The target is a CdiI immunity protein domain-containing protein from Amycolatopsis: MTEFERYLRRAAEYHDDHPDQREGQAAFNQLKRERPDLAAEIRGTDLDPFDDSERLPAFLDHLATRMTRTVHLHPGKATA

The starting binder is a 112-residue nanobody: EVQLVESGGGLVQAGGSLRLSCVASGITSSIKYMAWYRQPPGNERDWVATIFGKAVFYADSVKGRFTVSRDNAKNTLYLQMNSLEPEDTATYYCWDIRRQIWGQGTLVTVSS

Backbone model:
Amino acid sequence: MTEFERYLRRAAEYHDDHPDQREGQAAFNQLKRERPDLAAEIRGTDLDPFDDSERLPAFLDHLATRMTRTVHLHPGKATA
Amino acid sequence: EVQLVESGGGLVQAGGSLRLSCVASGITSSIKYMAWYRQPPGNERDWVATIFGKAVFYADSVKGRFTVSRDNAKNTLYLQMNSLEPEDTATYYCWDIRRQIWGQGTLVTVSS
């Protein structure tokens, strides 16, 4: 799986744990936790979904192009 | 006992349309975070589209032609595929983002 796919899982988990946050807010906060460099680049730009969840599709599409390295689903165990 | 079952694949002529379904069973009441992938014959699995809560986004190769929708009452995710091209020929998989599970796949063949 890619870094982006792992990010999406963690963002989904984060959002479920924080149901009071908007989708864009949760997605941005999760990015800040795991890729503060990318969060800093995006903050305050047209891609920043924090206060405008309508930006979420463009934000996620951008991350998909930036978070392309391969990561493992379970360290040490990949049986599929 | 979580399962995803894709259906709706088949043979279609170029320019045609198909609607794929992905039924989630044994999971829960929510399919909020899901994706579609496809694997062309002899190639790696490629990302097609993702639904994340209310947000939907697509690979560039399918934008404007494919649409994802969700029916929560039926625990079903849909992929509407229009203006199909031979390059869309693949086995299509749905993927549950939270649970990290794949369906078995449904084959779509687009003839010229």

The site is largely helical. Binder CDR2 covers a hydrophobic patch including target Phe4, Leu8 and Leu60, while CDR1 and CDR3 meet a more polar stretch bearing target Arg9, Glu13, His15 and Asp16. Numbering is sequential along each chain, with no antibody scheme. All structures and outcomes here are computed, not measured.

## Step 1: Four conservative edits

The affinity of p.Tyr33His + p.Phe52Leu + p.Phe57Tyr + p.Arg98Lys is estimated to be far lower than that of the starting design, our first template. Each edit alters an interface residue, but the variant cannot be placed reliably, so contacts cannot explain the loss.

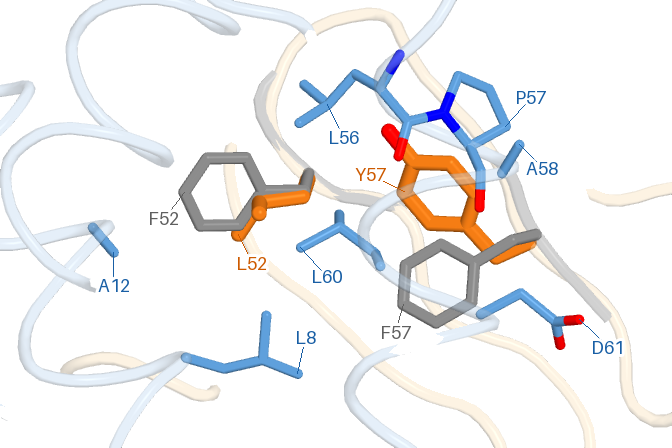
Edits p.Phe57Tyr + p.Phe52Leu laid onto the template's pose (old side chains gray, new orange), with target Leu8, Ala12 and Leu60 in blue. These views use one predicted model apiece and draw its polar contacts as dashes; the description keeps to bonds found in a majority of the models.

## Step 2: Position 33

For p.Tyr33Asn, predicted binding deteriorates. Asparagine still touches target Ala12 but loses tyrosine's hydrogen bonds to target His15 and Asp16, suggesting it is too short to cover this surface.

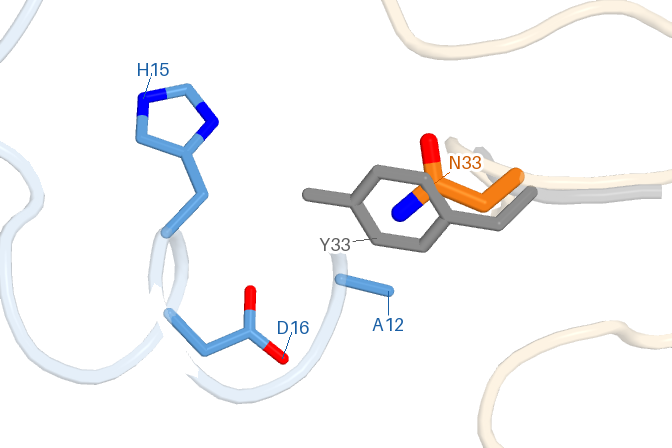
Edit p.Tyr33Asn beside target Ala12, His15 and Asp16.

## Step 3: Positions 52 and 56

Computed scoring places p.Phe52Tyr + p.Val56Pro above the template, which it replaces. Binder Tyr52 keeps the ring's hydrophobic contacts and adds hydrogen bonds to the backbone of target Ala11 and Ala12, while position 56 still only grazes target Pro57. Binder Tyr33 trades target Asp16 for Glu23. The new hydroxyl plausibly helps, though neither edit is tested alone.

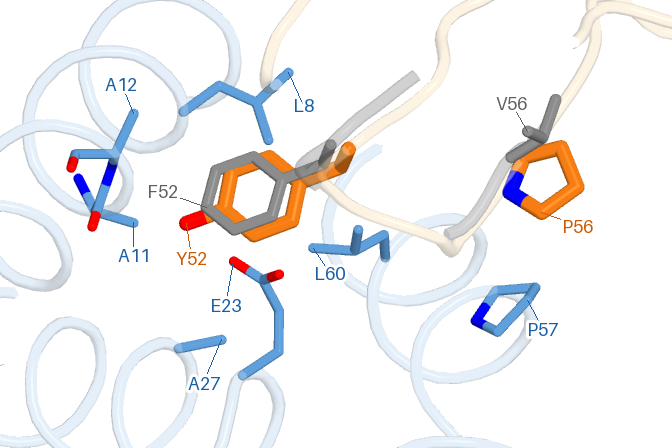
Edits p.Phe52Tyr + p.Val56Pro with target Leu8, Ala11, Ala12 and Pro57.

## Step 4: Position 52 and CDR3

Estimated affinity for p.Tyr52His + p.Ile97Met + p.Arg98Leu + p.Gln100Pro is far lower than the template's. Binder His52 loses the backbone hydrogen bonds, Leu98 cannot form arginine's salt bridge to target Asp16, and binder Met97 and Pro100 scarcely reach target Arg9. No single edit can be blamed.

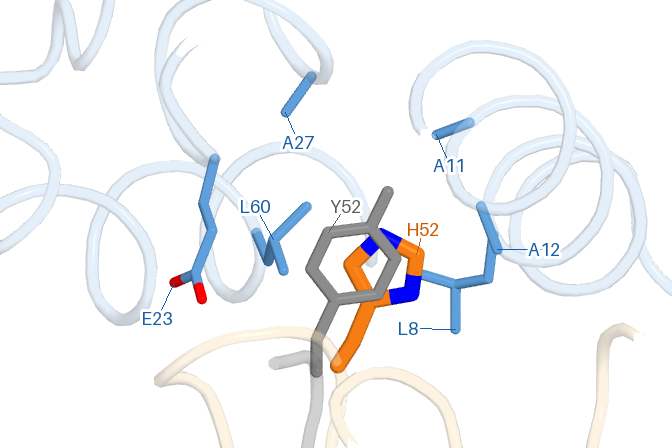
Edit p.Tyr52His among target Leu8, Ala11, Ala12 and Leu60.

## Step 5: Histidine at 98

For p.Arg98His, binding is predicted to deteriorate sharply. Arginine lies along target Ala12 and Glu13 and pairs with Asp16, whereas histidine offers only a hydrogen bond to Asp16. This acidic patch seems to prefer a long, positive side chain.

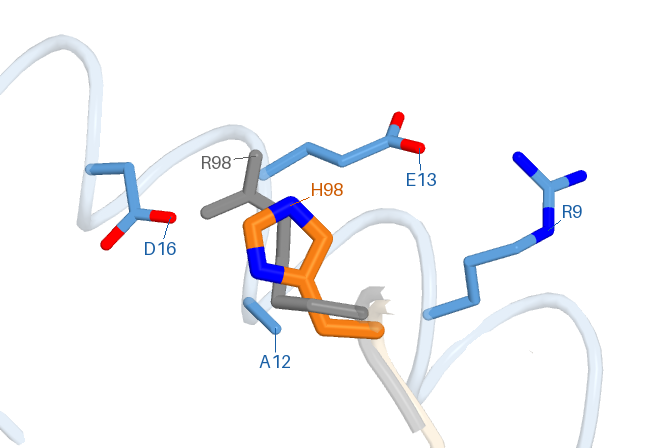
Edit p.Arg98His facing target Ala12, Glu13 and Asp16.

## Step 6: Glutamine at 98

Computed scoring puts p.Arg98Gln below the template. Glutamine hydrogen-bonds to target Asp16 but has no charge for a salt bridge. It retains contact with target Ala12, which may explain why it costs less than histidine.

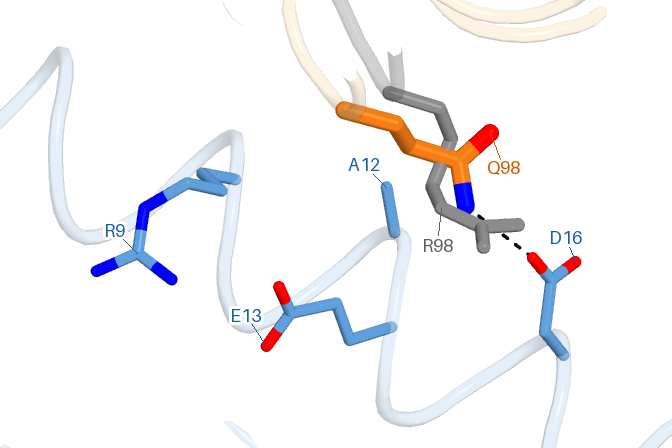
Edit p.Arg98Gln facing target Ala12, Glu13 and Asp16.

## Step 7: Edits in all three loops

The affinity of p.Tyr33Val + p.Tyr52Gln + p.Ala55Val + p.Arg98Lys is estimated to be far below the template's. The edits remove both aromatic rings resting against target Ala12, but without a dependable pose the cause remains open.

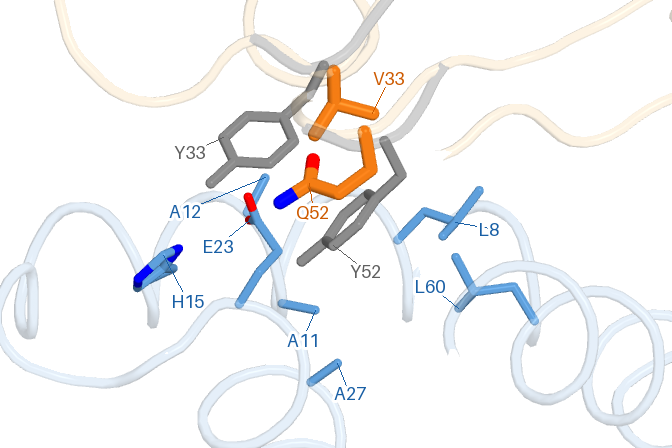
Edits p.Tyr52Gln + p.Tyr33Val laid onto the template's pose, near target Ala11, Ala12, His15 and Glu23.

## Step 8: Positions 33 and 98

For p.Tyr33Met + p.Arg98Lys, modelled binding deteriorates greatly. Methionine loses the hydrogen bonds to target His15 and Glu23. Lysine preserves the salt bridge to target Asp16 but gives up packing against Ala12 and Glu13. Conserving the charge is therefore not enough in this pair.

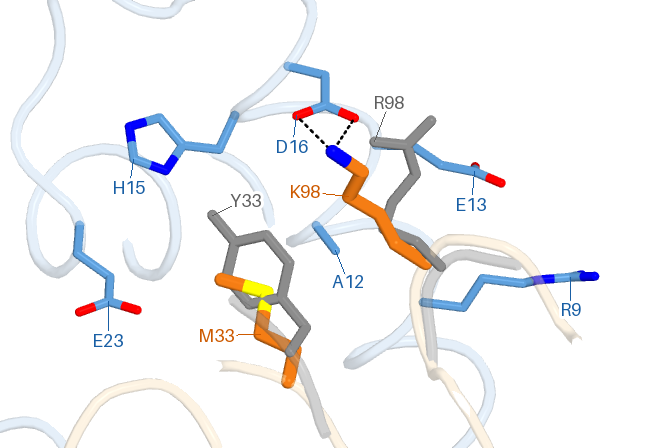
Edits p.Arg98Lys + p.Tyr33Met with target Glu13, His15, Asp16 and Glu23.

## Step 9: CDR2 and position 98

Computed scoring places p.Tyr52Arg + p.Ala55Ile + p.Pro56Leu + p.Arg98Tyr far below the template. A charge enters a largely hydrophobic contact while another is removed opposite target Asp16. Either might hurt, but no trustworthy pose emerges to check this.

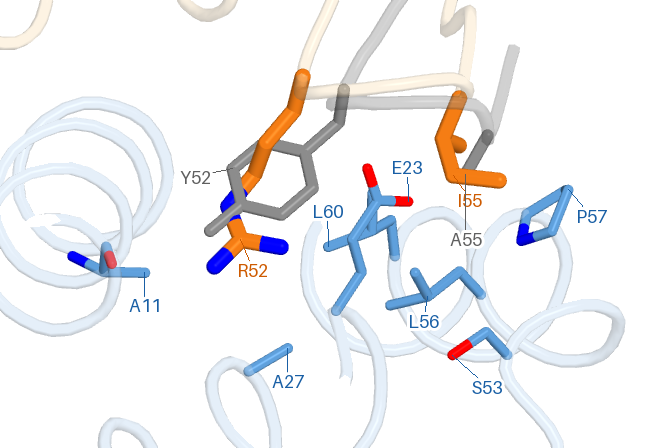
Edits p.Tyr52Arg + p.Ala55Ile near target Ala11, Glu23, Leu56 and Pro57.

## Step 10: Four polar replacements

Affinity for p.Tyr33His + p.Gly53Ser + p.Pro56Asn + p.Arg98Gln is estimated to be much lower than the template's. Binder Ser53 gains a hydrogen bond to target Glu23, but binder position 33 loses its hydrogen bonds and position 98 its salt bridge. The losses apparently outweigh the gain.

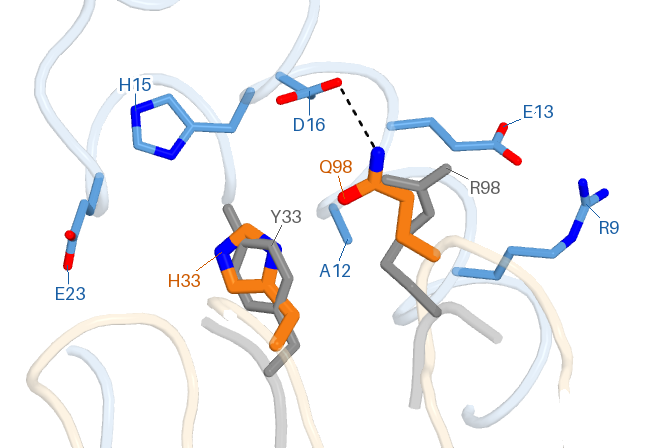
Edits p.Arg98Gln + p.Tyr33His with target Ala12, His15, Asp16 and Glu23.

## Step 11: Position 57

For p.Phe57Leu, predicted binding improves, and the variant becomes the template. Leucine keeps contact with target Phe4 and Leu60 but not Leu8, so an aromatic ring seems unnecessary. Elsewhere, binder Trp95 settles against target Pro75, while binder Lys63 loses its salt bridge to target Asp61. These mixed changes do not clearly explain the gain.

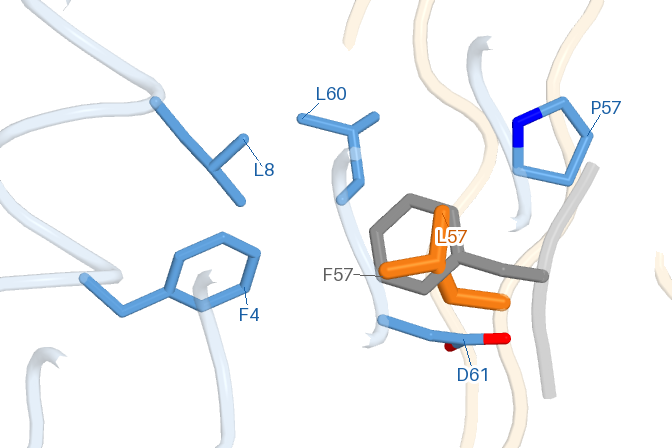
Edit p.Phe57Leu against target Phe4, Leu8 and Leu60.

## Step 12: CDR1 and positions 54 and 100

Computed scoring places p.Ser29Ala + p.Ile31Thr + p.Lys54Ser + p.Gln100Glu above the template, and all four edits carry forward. Binder Ser54 hydrogen-bonds to target Glu23, where lysine had no lasting contact. Binder Glu100 keeps glutamine's packing against target Arg9 and adds a salt bridge.

Binder positions 29 and 31 make no persistent contact before or after, so the other two edits are the likelier contributors, though neither is isolated. The gain comes despite binder Tyr33 losing its hydrogen bonds.

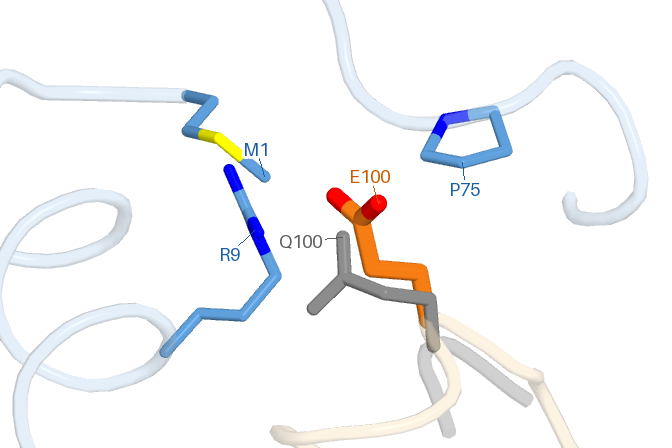
Edit p.Gln100Glu with target Met1, Arg9 and Pro75.

## Step 13: Isoleucine at 52

The p.Tyr52Ile variant's affinity is estimated to be lower than the template's. Isoleucine touches target Glu23 and Leu60 but loses Leu8, Ala11, Ala12 and Leu56, including the backbone hydrogen bonds. Binder Ser54 also loses its bonds to target Glu23. Hydrophobicity alone seems a poor substitute for tyrosine's reach and hydroxyl.

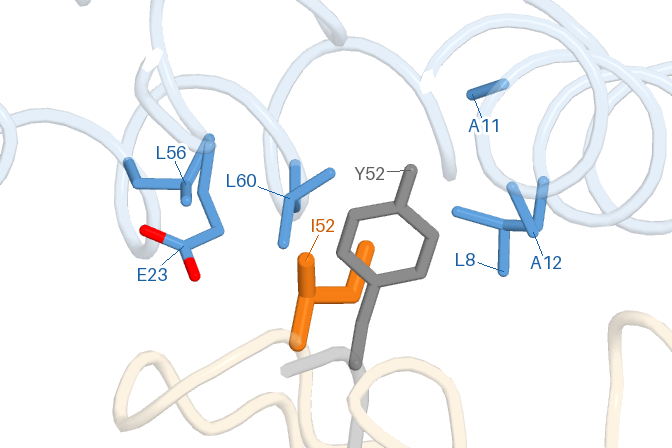
Edit p.Tyr52Ile among target Leu8, Ala11, Ala12, Glu23 and Leu60.

## Step 14: Positions 33, 53, 54 and 100

For p.Tyr33Arg + p.Gly53Asp + p.Ser54Tyr + p.Glu100Ser, binding is expected to deteriorate. Binder Arg33 gains a hydrogen bond to target His15, but the bonds from binder positions 54 and 100 to target Glu23 and Arg9 disappear. Binder Asp53 also meets target Glu23, where like charges may repel. The pose shifts, further blurring each edit's share.

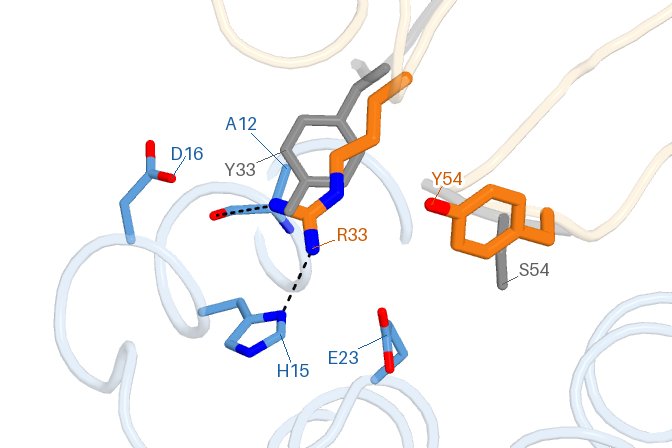
Edits p.Tyr33Arg + p.Ser54Tyr beside target Ala12, His15 and Glu23.

## Step 15: Position 95

Computed scoring puts p.Trp95Asn far below the template. Tryptophan rests against target loop residues His74 and Pro75, while asparagine finds no stable partner on the target. The broad indole ring probably supplies packing that a small amide cannot.

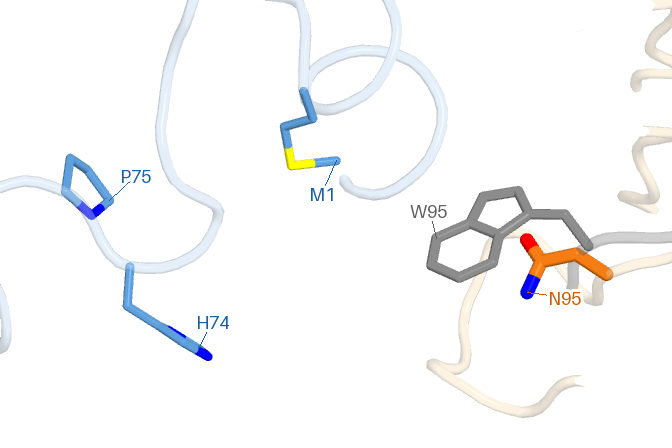
Edit p.Trp95Asn near target Met1, His74 and Pro75.

## Step 16: Position 100

The p.Glu100Asp variant's affinity is estimated to be far lower than the template's. Aspartate, one methylene shorter, keeps the salt bridge to target Arg9 but loses the packing against it. Length seems to matter alongside charge, although this small change hardly explains so large a drop.

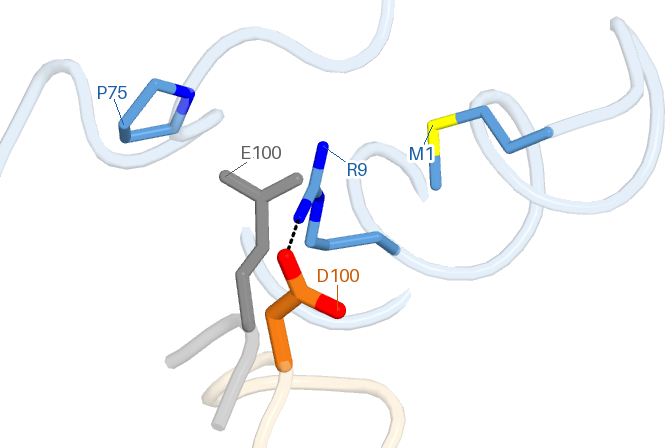
Edit p.Glu100Asp with target Met1, Arg9 and Pro75.

## What the target favors

The best design is the template from step 12: EVQLVESGGGLVQAGGSLRLSCVASGITASTKYMAWYRQPPGNERDWVATIYGSAPLYADSVKGRFTVSRDNAKNTLYLQMNSLEPEDTATYYCWDIRREIWGQGTLVTVSS

It carries p.Ser29Ala + p.Ile31Thr + p.Phe52Tyr + p.Lys54Ser + p.Val56Pro + p.Phe57Leu + p.Gln100Glu. Its predicted binding is far better than the starting design's, and its interface is modelled with confidence.

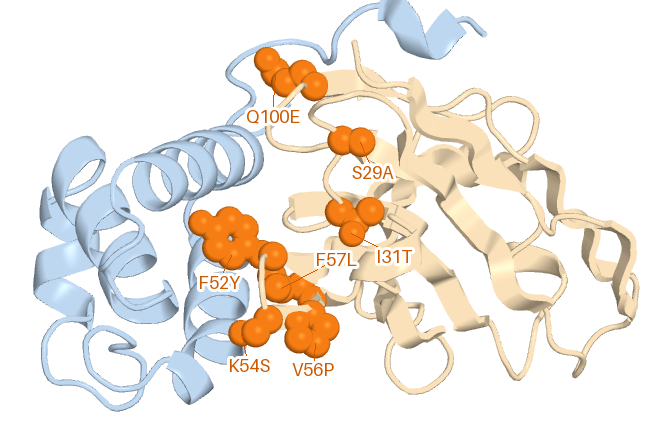
The final complex, target pale blue and binder pale orange, with side chains that differ from the start as orange spheres.

On the hydrophobic patch, the predictions favor binder Tyr52, which combines ring packing with hydrogen bonds to the target backbone, and binder Leu57 against target Phe4 and Leu60. They favor the large ring of binder Trp95 at target His74 and Pro75, and keeping binder Tyr33 over target Ala12.

At the charged edge, they favor long, complementary side chains that both pack and pair: binder Arg98 for target Asp16, and binder Glu100 for target Arg9. A small hydrogen-bond donor at binder position 54 appears to suit target Glu23, though that evidence comes from combined edits. The predictions argue against shrinking binder residues 33, 52 or 95, neutralizing 98, or shortening 100 even when its charge is kept.